The surface this nanobody covers is mostly helical. One stretch presents a tryptophan, a tyrosine and an isoleucine among lysines, while another, with the loop after it, adds a phenylalanine and several leucines. It belongs to the FAD-linked sulfhydryl oxidase of African swine fever virus.

The target sequence: MLHWGPKFWRALHLYAIFFSDAPNWKEKYEAIQWILNFIESLPCTMCRHHAFSYLTKNPLTLNNSEDFQYWTFAFHNNVNKRLNKKIISWSEYKNIYEQSILKTIEYGKTDFIGAWSSL

The starting nanobody: EVQLVESGGGLVQPGGSLRLSCAASGFSFTLNDIIGWVRRAPGKGEELVAYIVPIIGYTDYADSVKGRFTISADISKNTAYLQMNSLRVEDTAVYYCAKGRLGGDEPFDHWGQGTLVTVSS

Residues are numbered sequentially along each chain, not by an antibody scheme. Every structure and every change in binding described here comes from computation, and none has been measured.

At the start, binder L48 and Y51 lie against target W25. The CDR1 loop reaches target Y29 and F52, and CDR3 meets target Y29 and I32. In CDR2, binder Y58 nestles among target I32, L60 and L62, and binder D60 forms a salt bridge with target K28. Substitutions are always in the binder, and each variant is built on the best design so far, called the parent.

The first variant combines I55T, at a CDR2 residue that grazes target T56, with L102I, at a CDR3 leucine resting on target Y29 and I32. It comes out about level with the parent in the prediction and is not kept. Binder T55 makes a backbone hydrogen bond with target T56, and binder I102 adds target Q33 to the leucine's contacts, to no evident benefit.

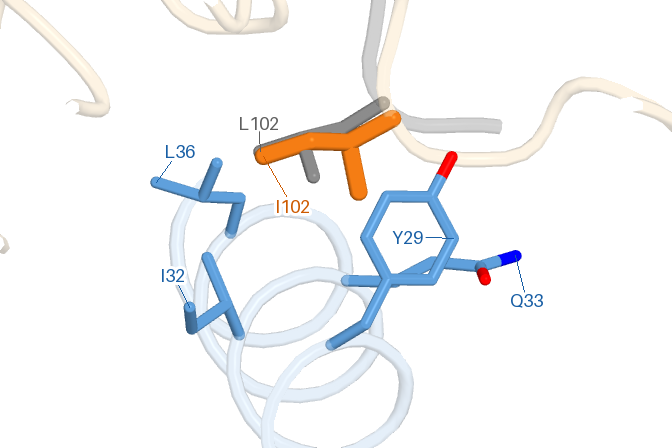
L102I near target Y29, I32, Q33 and L36, with the old side chain in gray, the new one in orange and target residues in blue. Only one of the repeated predictions is pictured each time, with dashes for its possible hydrogen bonds; the text goes by what most predictions agree on, which may be fewer bonds.

I56Y enlarges a CDR2 isoleucine that leans on target L55, while L102M replaces the leucine on target Y29 and I32. This variant is expected to be a far weaker binder. It cannot be placed reliably on the target, so no contacts explain the loss. The tyrosine may be too bulky, but the methionine could also be responsible.

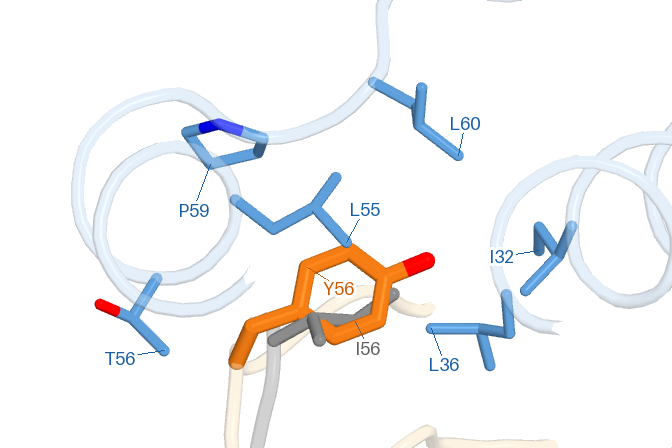
I56Y with target I32, L55 and their neighbors.

In CDR1, L31I and N32I alter a leucine touching target F52 and an asparagine at the fringe of target L36. Predicted binding is essentially unchanged, and the parent stays. Binder I31 reaches both target residues, but binder I32 remains peripheral and binder V53 loses target I32, so gains and losses may cancel.

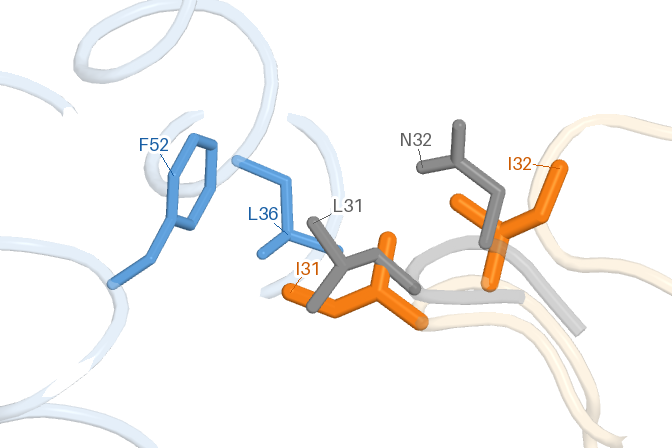
L31I and N32I beside target L36 and F52.

L31S, made alone, trades that same leucine on target F52 for a small polar residue. The variant comes out ahead in the prediction and becomes the parent. Serine makes no lasting contact, yet binder I56 now meets target I32 and binder P107 meets target Y29. Removing bulk here perhaps lets the other loops settle closer.

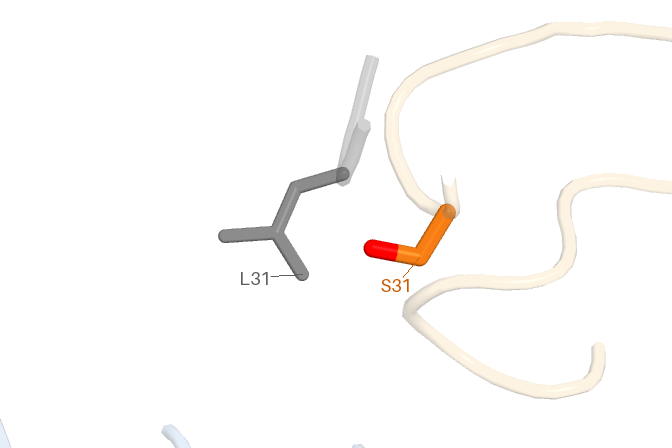
L31S, with the old binder laid onto the new pose and no target residue near enough to draw.

G57M and Y58W enlarge two CDR2 residues, a glycine skimming target P59 and the tyrosine among target I32, L60 and L62. The prediction hardly moves, so neither is kept. The methionine lies against target K57 and P59, and the tryptophan adds target K28 to the tyrosine's partners. This hydrophobic patch seems to accept either aromatic ring.

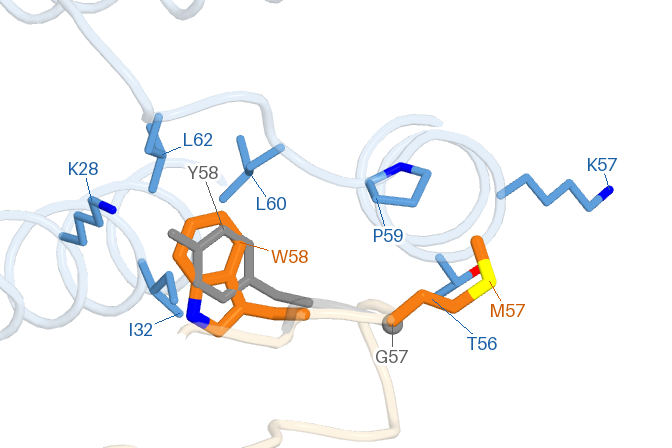
Y58W and G57M with target K28, I32, K57, P59, L60 and L62.

I55F changes a CDR2 isoleucine now resting on target F52, and P107Y changes the CDR3 proline on target W25 and Y29. The pair comes out behind the parent in the prediction. The phenylalanine only brushes target T56, and the tyrosine retains target Y29 but not W25. Large rings may fit poorly where compact side chains sat.

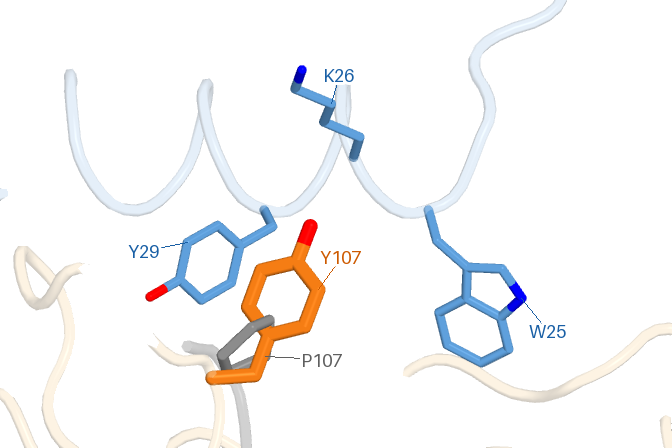
P107Y beside target W25, K26 and Y29.

Next come I34L, at a CDR1 residue on target Y29, and G103F, at a CDR3 glycine that scarcely reaches target Y29 and Q33. A far stronger binder is expected, and both substitutions are carried forward. The leucine stays on target Y29, while the phenylalanine spreads over target Q33, L36 and N37. Binder L102 also gains backbone hydrogen bonds with target Y29 and Q33. The ring probably covers helix surface that glycine left bare, though this variant cannot separate the two substitutions.

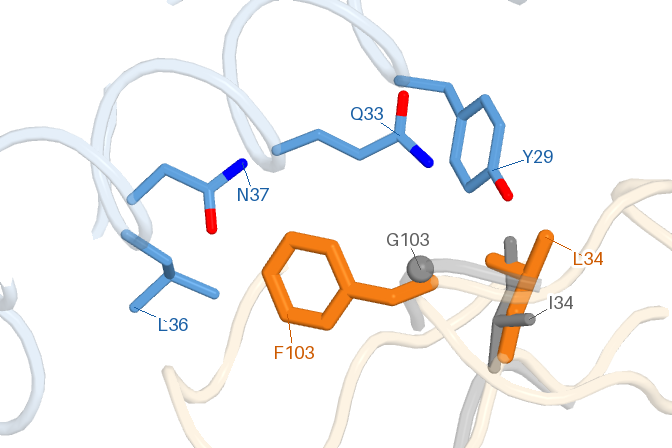
G103F and I34L with target Y29, Q33, L36 and N37.

In CDR2, Y51V shrinks the tyrosine on target W25, and G57F puts a ring on the glycine near target P59. The prediction puts this variant ahead, making it the new parent. Valine still touches target W25, which binder Y58 now reaches too, and phenylalanine rests on target T56. Binder R101 gains a backbone hydrogen bond with target Y29, although a few other contacts lapse. A smaller residue at binder position 51 may let the target's tryptophan sit more snugly, but either substitution could account for the gain.

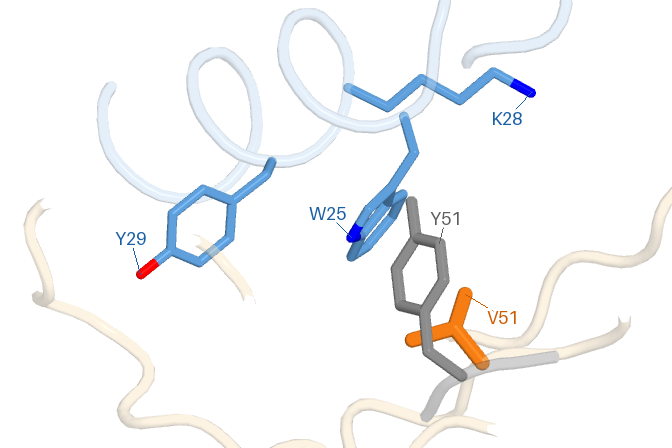
Y51V beside target W25, K28 and Y29.

V51Y returns tyrosine in place of the valine on target W25, while P107D replaces the proline on target W25 and Y29. The result is expected to be a weaker binder. The aspartate touches target W25 and forms a salt bridge with target K26, but leaves Y29. The tyrosine keeps target W25, binder Y58 loses it, and binder K66 approaches the like-charged target K28. The new charge pair apparently does not repay these costs.

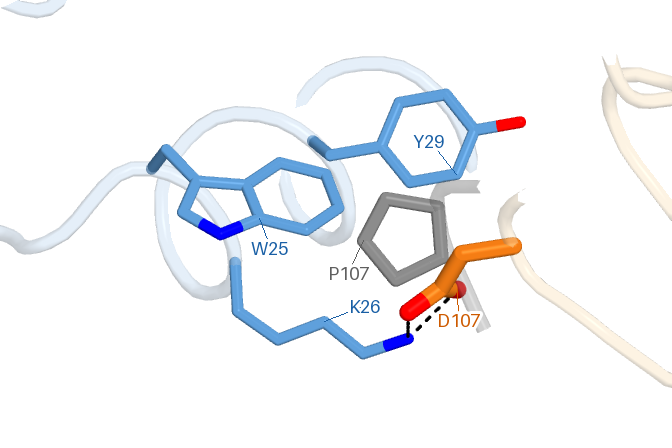
P107D with target W25, K26 and Y29.

Within CDR3, F103L removes the ring on target Q33 and L36, and P107V removes the proline on target W25 and Y29. This variant falls far behind in the prediction. The leucine finds no stable partner, and the valine keeps only target W25. The binder shifts, taking its L48, V51 and Y58 off that tryptophan, which suggests that one or both of the old residues help set its orientation.

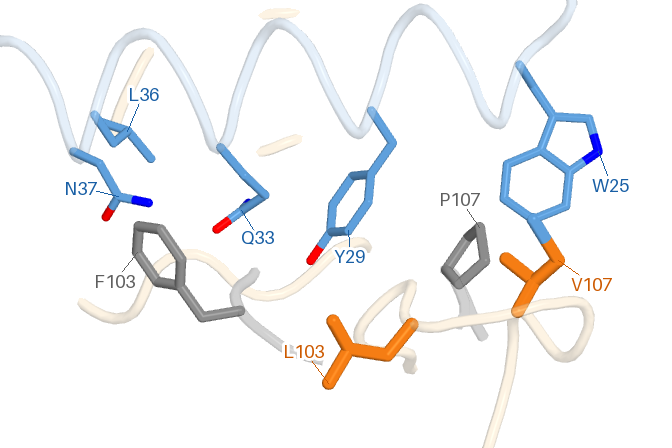
P107V and F103L with target W25, Y29, Q33, L36 and N37.

V51Y, at the valine on target W25, is now paired with E106N, at a CDR3 glutamate that has a salt bridge with target K26 and a backbone hydrogen bond with target Y29. Together they come out behind in the prediction. The neutral asparagine holds no steady contact, and while binder Y51 touches target W25, binder Y58 again loses it. Both the missing charge and the added bulk are plausible causes.

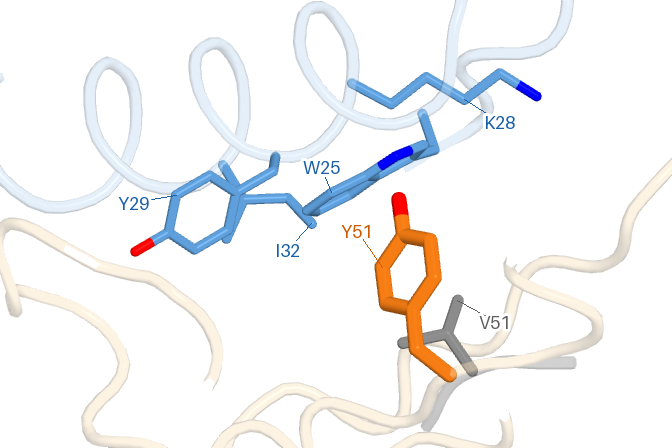
V51Y beside target W25, K28, Y29 and I32.

F103G alone strips away the ring lying on target Q33 and L36. A weaker binder is expected. Glycine just grazes target Q33, and binder L34, I56 and Y58 each lose a contact, though others appear at binder S31 and V51. This single substitution shows that the phenylalanine contributes to predicted binding, probably by covering the helix and steadying the wider interface.

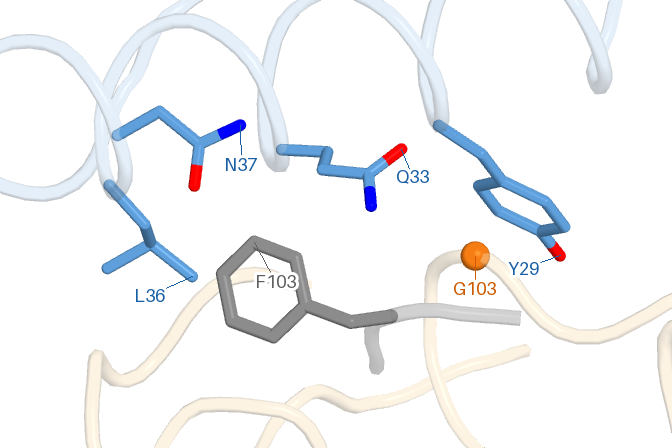
F103G with target Y29, Q33, L36 and N37.

L102W replaces a leucine that touches target L36 and has backbone hydrogen bonds with target Y29 and Q33, and E106Y replaces the glutamate bonded to target K26 and Y29. The prediction leaves this variant far behind the parent. The tryptophan lies on target W25, K26 and Y29, the tyrosine has no lasting contact, and binder L48 loses target W25. The large indole may draw CDR3 out of place just as the salt bridge is removed.

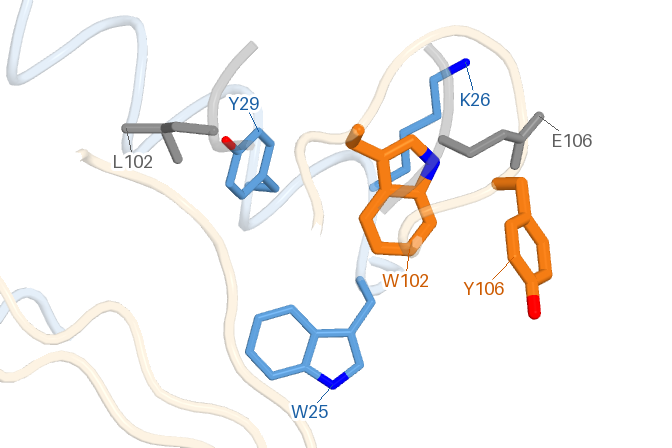
L102W and E106Y near target W25, K26 and Y29, with the old binder laid onto the new pose.

Another variant joins V51Y, against target W25, to E106D, which shortens the glutamate bonded to target K26 and Y29 while keeping its charge. It is expected to be a weaker binder. The aspartate makes no steady contact, perhaps because it is too short. With tyrosine on target W25, binder Y58 once more loses that contact and binder K66 nears target K28, so the cause may be shared.

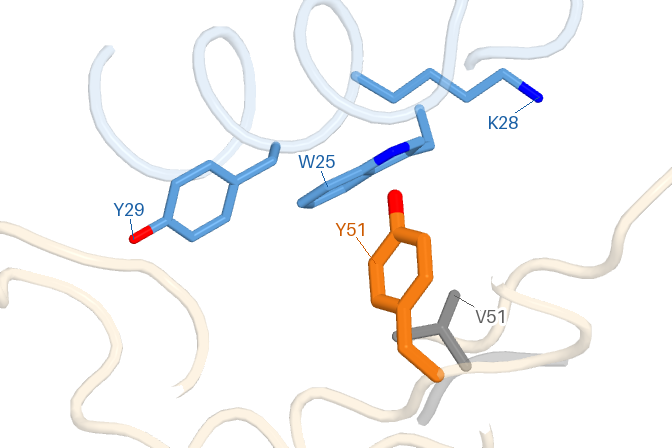
V51Y with target W25, K28 and Y29.

Y58L takes away the CDR2 ring set among target W25, I32, L60 and L62, and P107V changes the proline on target W25 and Y29. A far weaker binder is predicted. No dependable arrangement of the complex emerges, leaving no contacts to interpret. Leucine may underfill the patch, but P107V also featured in an earlier large loss.

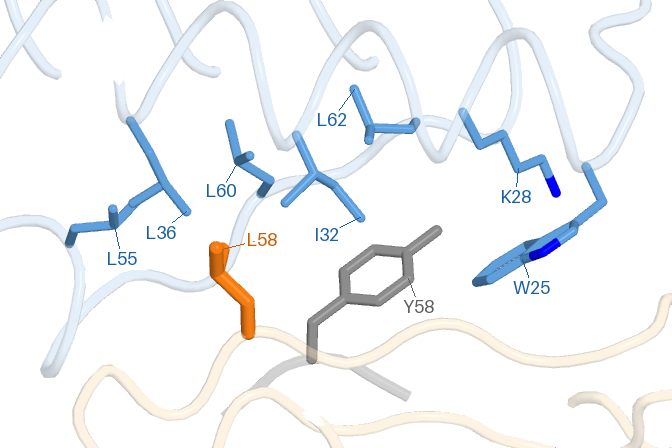
Y58L with target W25, I32, L60, L62 and nearby residues.

F57G removes the CDR2 ring on target T56, and E106D shortens the glutamate at target K26 and Y29. This pair comes out behind in the prediction. The glycine merely skims target P59, and the aspartate grazes target Y29 without a salt bridge. Binder D105 also loses its backbone hydrogen bond with target K26. Reach again seems to matter as well as charge, although the lost ring may contribute.

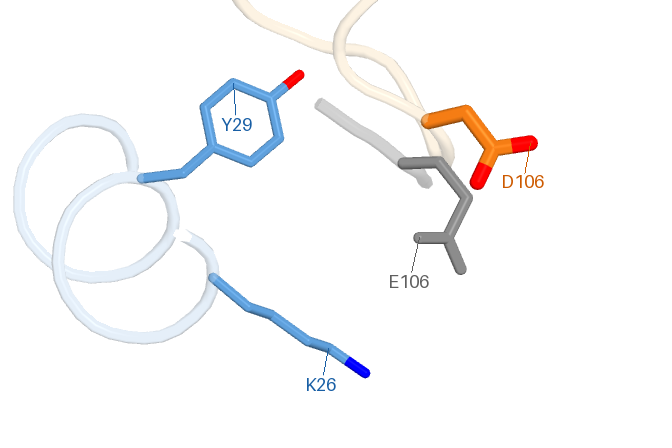
E106D beside target K26 and Y29.

The best design overall carries L31S, I34L, Y51V, G57F and G103F. It is expected to be a far stronger binder than the starting nanobody, and its interface is modelled with confidence.

Its sequence: EVQLVESGGGLVQPGGSLRLSCAASGFSFTSNDLIGWVRRAPGKGEELVAVIVPIIFYTDYADSVKGRFTISADISKNTAYLQMNSLRVEDTAVYYCAKGRLFGDEPFDHWGQGTLVTVSS

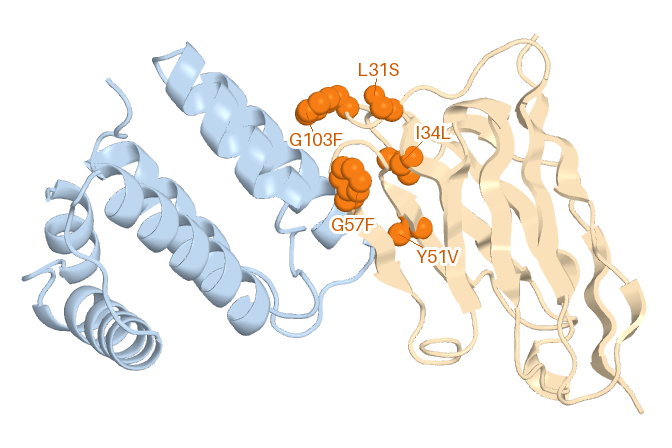
The whole final complex, with the target in pale blue, the binder in pale orange and side chains that differ from the start as orange spheres.

Against this target, the predictions favor hydrophobic cover from CDR2 and a CDR3 laid closely along the helix. In CDR2, they favor an aromatic residue at binder position 58, facing target I32, L60 and L62, with isoleucine at 56. Binder V51 on target W25 and binder F57 on target T56 are favored as a pair, never having been tested singly, and binder D60 keeps its salt bridge with target K28. In CDR1, a small serine is preferred to leucine at 31, and an aliphatic residue at 34 covers target Y29.

In CDR3, the clearest preference is for phenylalanine at 103, over target Q33 and L36. The predictions also favor keeping binder E106, long enough to reach target K26, and the compact P107 on target W25 and Y29, along with the loop's backbone hydrogen bonds to target K26, Y29 and Q33. They disfavor losing the ring at binder position 103. On the less certain evidence of paired substitutions, they also disfavor bulky aromatics at 51, 55, 56 and 102, leucine at 58, and replacing E106 or P107.